Biochemist: The target is a PPOX class F420-dependent oxidoreductase from an Actinomycetota bacterium.

Target sequence: MIIDDLAAGKYISLATFKKDGTRVATPVWVTREGDHLYVITEANSGKAKRLRNSPRAQVAACDMRGTVTGEVVDAEAVLLDAQGTKEVVARVDAKYGLMAKVFGLRGKIAGLMGKAPEQVGIRISLQPQ

Starting nanobody, numbered sequentially: QVQLVESGGGLVQAGGSLRLSCTASGYTSLIKIMAWYRQAPGKERELVAAILINGGTDYADSVKGRFTISRDNTKNTVSLQMDSLKPEDTAVYYCNATLYNSGDGEFYDFWGQGTQVTVSS

Structure prediction before any mutation:
């Protein structure tokens, strides 16, 4: 099934949309629980801001550079609360092991730009095909 | 949007030294982090060293005290001095630049083609 293909690799391309319709896609580490995909982002990221405005999303399997390697699928993505975020962080850390170092470097830069270095979880539900 | 070119790899005996260099071109004013990663056969690509725009550095535990990351006066070139090399340091070393685009609020990563470092015992 498509969700199996999306969860098989390390990365998906997660596309979110600006209010003017502009599509912004970036590679993110992916995990799966049940019928949903889960990812972590910085709470002050552009994708978190866009998802607060609209849950519209698209996902596709991709490599670490963000090059799409599979079918683009329509989805809904919602931000999780603090408890949901904690669970996703634990799952990502268990699968990949080095989450803190990657986010730590970006968090240091975000702090230099006056942004709060905080994480938020995203639950992704694929739309019917 | 950013091109990265690595140089300085090669074959060296254990205990020896190499110096890698990486030059960035293109939209370099947006770069916030420059880093070196490495990937040994059959292993995941791992962070080796990073240097932030403010000059702060970070290192993998396995290379602390042996490797030094630095920027030269041009700011678009980063170097990795590798001393006391061990066979386990054998890998393809990749230069990475992380940019921040304020227009969409996202970080973007750019990668070089990589340079081989081989440490013989």
């Amino acid at each position: 099934m498509i969700i199996d293909d999306l969860a098989a690799g390390k990365y998906i391309s997660l596309a979110t949309f600006k209010k003017d319709g502009t599509r912004v896609a970036t590679p993110v580490w992916v995990t799966r629980e049940g019928d949903h995909l889960y990812v972590i982002t910085e709470a002050n990221s552009g994708k978190a801001k866009r998802l607060r405005n609209s849950p519209r999303a698209q996902v596709a399997a991709c490599d670490m550079r963000g090059t799409v390697t599979g079918e683009v699928v329509d989805a809904e993505a919602v931000l999780l609360d603090a408890q949901g975020t904690k669970e996703v962080v634990a799952r990502v850390d268990a699968k990949y092991g080095l989450m803190a170092k990657v986010f730590g470097l970006r968090g240091k830069i975000a702090g230099l730009m006056g942004k709060a270095p905080e994480q938020v979880g995203i639950r992704i539900s694929l739309q019917p095909q | 949007q950013v091109q990265l070119v690595e140089s300085g790899g090669g074959l060296v005996q254990a205990g020896g030294s190499l110096r890698l260099s990486c030059t960035a071109s293109g939209y370099t004013s947006l770069i916030k982090i420059m880093a070196w990663y490495r990937q040994a056969p059959g292993k995941e690509r791992e962070l080796v060293a990073a240097i932030l725009i403010n000059g702060g550095t970070d290192y993998a535990d396995s290379v602390k005290g042996r490797f030094t990351i630095s920027r030269d006066n041009t700011k678009n070139t980063v170097s990795l001095q590798m001393d006391s090399l061990k066979p386990e340091d054998t890998a393809v070393y990749y230069c990475n630049a992380t940019l921040y685009n304020s227009g969409d609020g996202e970080f973007y990563d750019f990668w070089g083609q990589g340079t081989q470092v081989t440490v013989s015992s």

Structural biologist: Every structure here is computed, and each verdict on binding comes from assessing those models, not from measurement.

Biochemist: Should the binder's G105->P mutant bind worse than the starting sequence?

Structural biologist: Yes, it is predicted to be far worse. G105, in CDR3, makes a backbone-to-backbone hydrogen bond with target G46, while the mutant has no reliable pose. Proline lacks an amide hydrogen and restricts the backbone, either of which could disrupt that pairing.

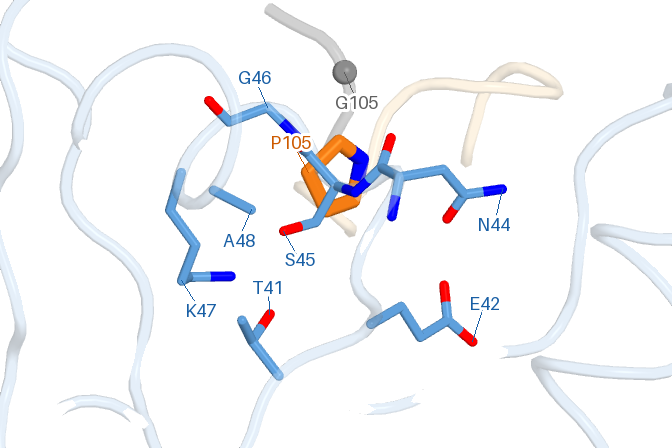
G105->P overlaid on the parent's pose near target S45, G46 and K47, with the old side chain gray, the new one orange and target residues blue. Throughout, dashed lines are the polar contacts of just the one model drawn; a bond that most other predictions lack is treated as absent in the text.

Biochemist: Is G105->L/Y108->F going to bind worse?

Structural biologist: Yes, much worse in the prediction. In the parent sequence, G105 pairs with target G46 and Y108, also in CDR3, rests on target T26. The mutant finds no dependable placement. Leucine's bulk or the missing tyrosine hydroxyl could be responsible.

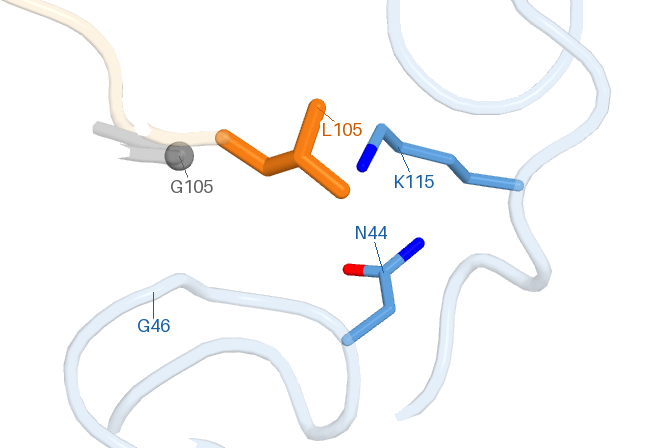
G105->L overlaid on the parent's pose beside target N44, G46 and K115.

Biochemist: Is G103->E/G105->E predicted to bind less well?

Structural biologist: No, better binding is predicted. Both CDR3 positions keep their backbone hydrogen bonds, 103 to target K18 and 105 to target G46. E105 now also lies against target K49 and forms a salt bridge with it, and binder D104 gains one with K18. Negative charge seems to suit this lysine-rich patch, though the mutations share the credit. This becomes the parent sequence.

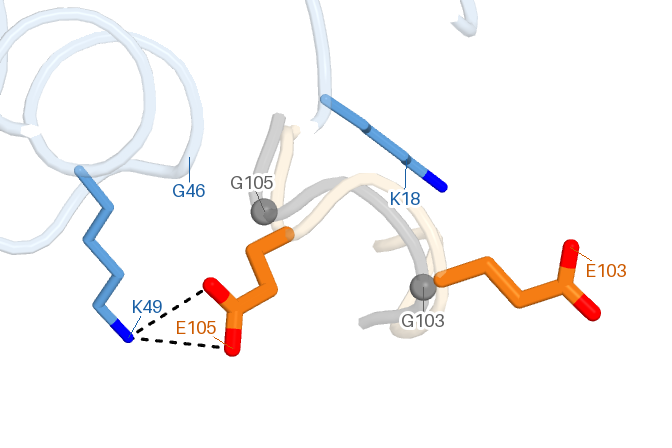
G103->E/G105->E with target K18, G46 and K49.

Biochemist: Is D104->F/E106->Y likely to strengthen binding?

Structural biologist: No, it is expected to weaken it greatly. In CDR3, D104 makes its salt bridge to target K18, touches V24 and hydrogen-bonds to R50 through its backbone. E106 sits against target T26, G46 and K47, hydrogen-bonds to the backbone of the latter two, and forms salt bridges with K47 and R50. The aromatic mutant yields no trustworthy pose, plausibly because it gives up those charge pairs.

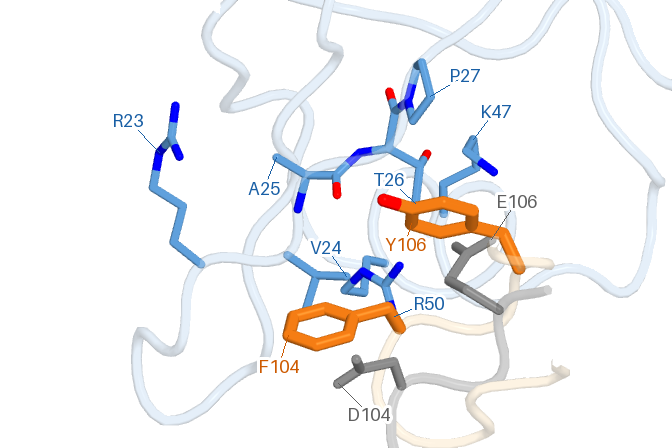
D104->F/E106->Y overlaid on the parent's pose near target V24, T26, K47 and R50.

Biochemist: Does E106->P strengthen or weaken the complex?

Structural biologist: It weakens the modelled complex severely, and no convincing arrangement remains. Proline cannot replace the glutamate's salt bridges to target K47 and R50, and it may also distort the loop.

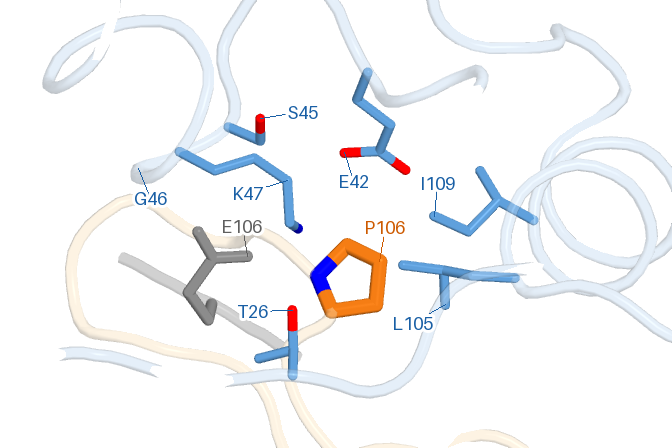
E106->P overlaid on the parent's pose near target T26, G46 and K47.

Biochemist: Does F107->S leave binding unchanged?

Structural biologist: No, predicted binding falls sharply. This CDR3 phenylalanine only grazes target E42 in the parent sequence, so its contacts there don't explain why the mutant's pose is so uncertain. In the starting model it lies against target R106 and I109, so the ring may cover that helix or help shape the loop.

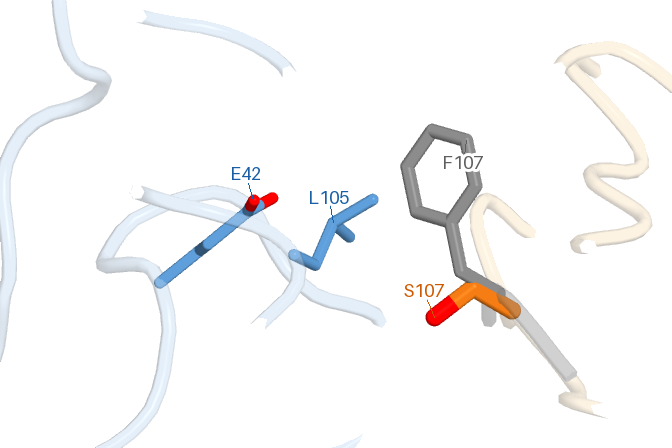
F107->S overlaid on the parent's pose with target E42 and L105.

Biochemist: Should A50->Y bind worse than the parent sequence?

Structural biologist: No, it should bind about the same, according to the model. The binder's A50, in CDR2, has no consistent contact in the parent sequence, whereas tyrosine reaches target L105 and K108. There is apparently room for a ring, but the extra contact brings no clear gain, so alanine stays.

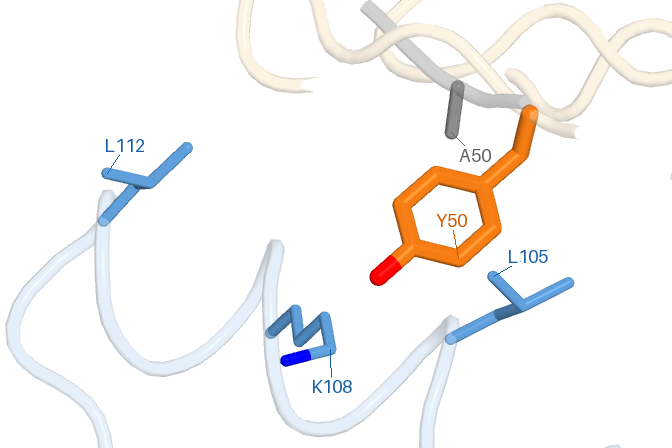
A50->Y with target L105, K108 and L112.

Biochemist: Is E106->W going to bind worse?

Structural biologist: Yes, far worse by prediction, without a credible pose. Tryptophan offers plenty of surface but no charge for target K47 and R50. Tyrosine and proline also lack that charge, which suggests the site needs the carboxylate.

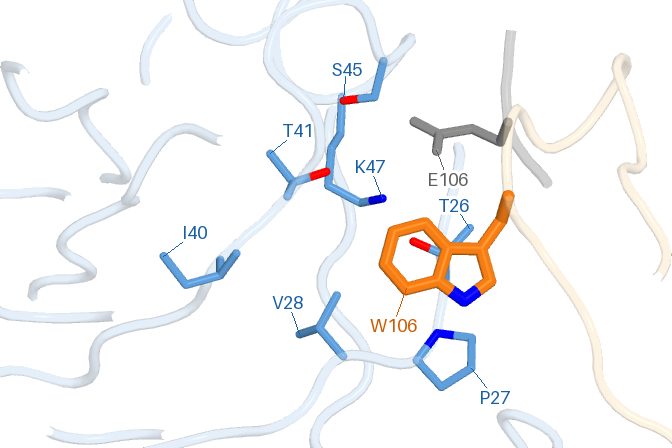
E106->W with target T26, S45 and K47.

Biochemist: Would you expect E105->V to bind less well?

Structural biologist: Yes, much weaker binding is predicted. Valine cannot make the salt bridge to target K49, and the mutant has no settled placement. Charge is unlikely to be the whole story, since glycine is accommodated in the starting design. Valine's branching next to the backbone may hinder the pairing with target G46.

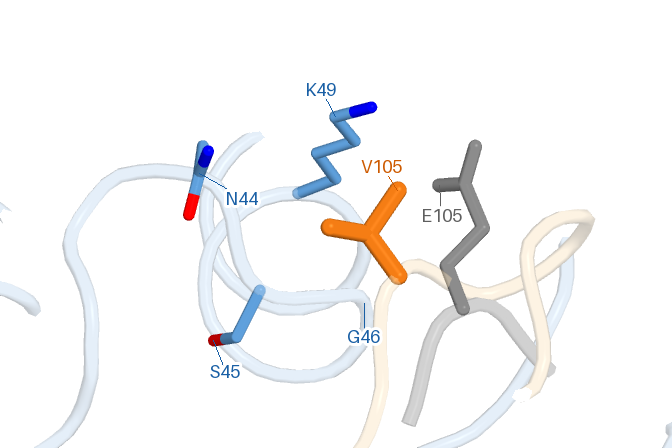
E105->V overlaid on the parent's pose near target S45, G46 and K49.

Biochemist: Is E105->G/Y108->V likely to strengthen binding?

Structural biologist: No, a large loss is predicted, and the pose becomes unreliable. Glycine gives up the salt bridge with target K49, and valine removes the ring that rests on target T26. Because the starting design tolerates G105, I suspect Y108->V contributes, but it is not tested alone.

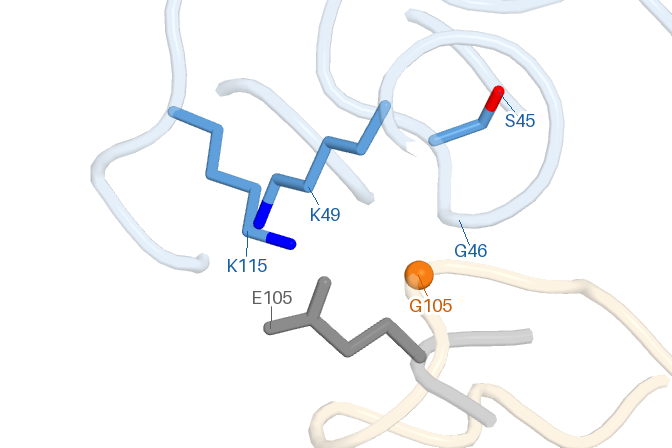
E105->G with target S45, G46, K49 and K115.

Biochemist: Does E103->P strengthen or weaken the complex?

Structural biologist: It weakens it greatly in the prediction, leaving no well-defined pose. Glycine and glutamate at 103 both hydrogen-bond to target K18 through the backbone. Proline may bend the loop away from the shape that this bond requires.

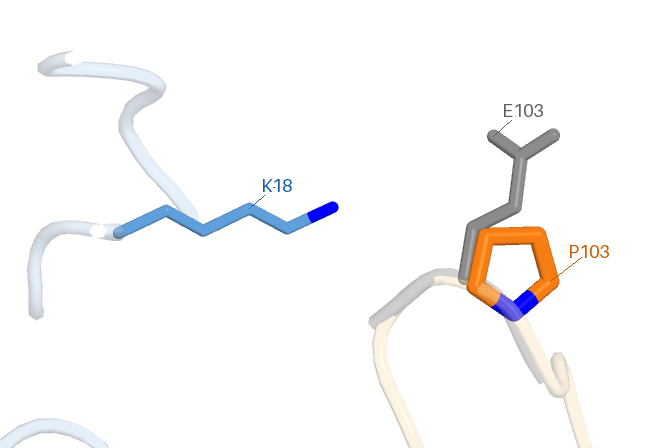
E103->P overlaid on the parent's pose beside target K18.

Biochemist: Does K32->R leave binding unchanged?

Structural biologist: No, predicted binding goes up. The CDR1 lysine has no persistent contact in the parent sequence, while arginine settles against target I109. Binder D58 also picks up a salt bridge with target K101. Arginine keeps the charge, and its longer reach and flat end may cover the isoleucine better. R32 joins the parent sequence.

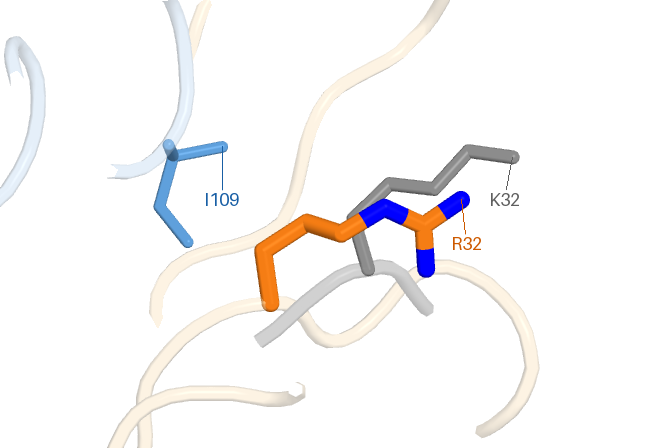
K32->R beside target I109.

Biochemist: Should N54->D bind worse than that parent sequence?

Structural biologist: No, it is predicted to bind far better. This CDR2 position touches target L112 before and after. Elsewhere, the binder's framework L47 gains contact with target L105, and E106 stops packing against target G46. Those shifts hardly explain so large a gain. Aspartate may suit the positive charge of nearby target K108 and K115, although it makes no salt bridge. D54 is carried forward.

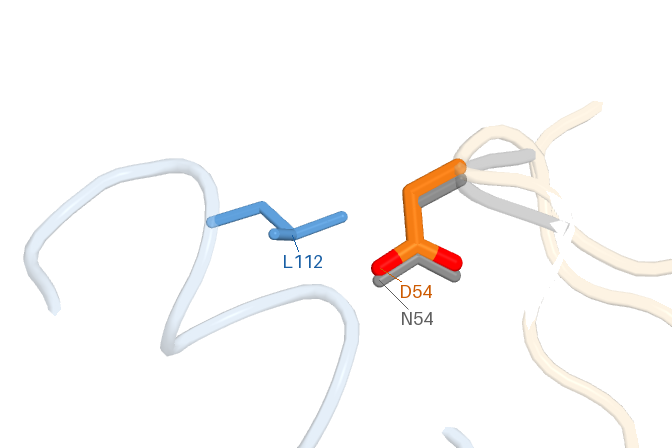
N54->D beside target L112.

Biochemist: Is L52->D going to bind worse?

Structural biologist: Yes, the computed result is much worse. L52, in CDR2, nestles against target K108 and I109, and with aspartate the binder has no reliable placement. Even beside a lysine, this spot appears to need nonpolar packing, and burying a carboxylate against isoleucine would be costly.

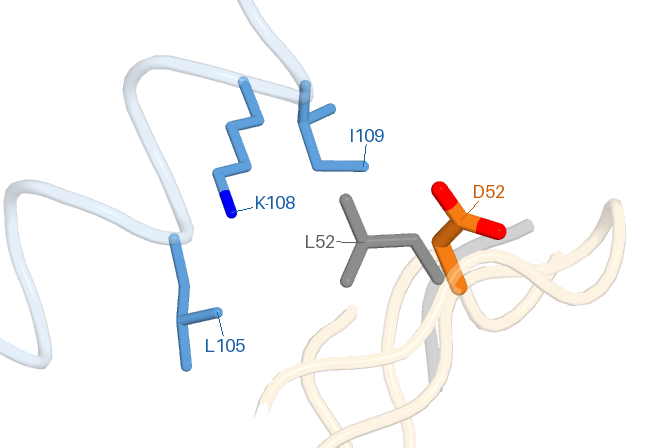
L52->D overlaid on the parent's pose with target L105, K108 and I109.

Biochemist: Is D54->N/E103->G expected to bind less well?

Structural biologist: Yes, far weaker binding is predicted. D54 touches target L112 and E103 makes its backbone bond to target K18, but restoring the original residues leaves no convincing pose. Undoing N54->D presumably costs a good deal. The earlier parent sequence with N54 does hold a pose, and it differs from this mutant only at 103, so that glutamate seems to matter too.

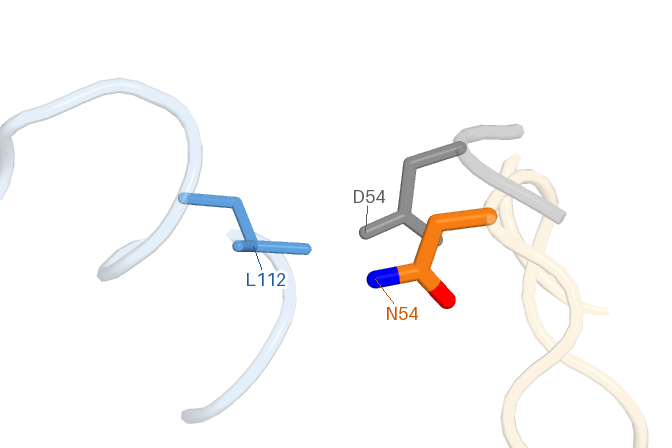
D54->N beside target L112.

Biochemist: Which design comes out best overall?

Structural biologist: The one carrying K32->R/N54->D/G103->E/G105->E. It is predicted to bind far better than the start, with a confidently modelled interface.

Final sequence: QVQLVESGGGLVQAGGSLRLSCTASGYTSLIRIMAWYRQAPGKERELVAAILIDGGTDYADSVKGRFTISRDNTKNTVSLQMDSLKPEDTAVYYCNATLYNSEDEEFYDFWGQGTQVTVSS

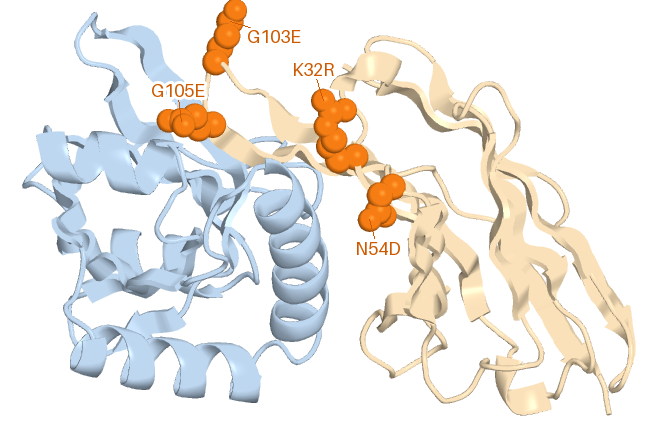
The final complex, with the target pale blue, the binder pale orange and the side chains at 32, 54, 103 and 105 as orange spheres.

Biochemist: So what does this target want from a binder?

Structural biologist: The predictions favor an acidic CDR3 stretch from 103 to 106, facing the target's basic residues. In the final model, D104 pairs with target K18, E105 with K49 and K115, and E106 with K47 and R50. Backbone hydrogen bonds from 103 to target K18 and from 105 to target G46 help hold the loop.

They also favor nonpolar cover for the target helix bearing L105 and I109, supplied by binder I33, L47, L52 and F107. Arginine is preferred at 32 and aspartate at 54, while Y108 is best kept against target T26. Framework contacts, such as binder E44 with target K10 and W111 with target M64 and R65, extend the interface but are not probed by any mutant.

The models argue against proline at 103, 105 or 106, valine at 105, aromatics in place of E106, serine at 107 and aspartate at 52. Extra bulk at 50 is tolerated but brings no predicted benefit.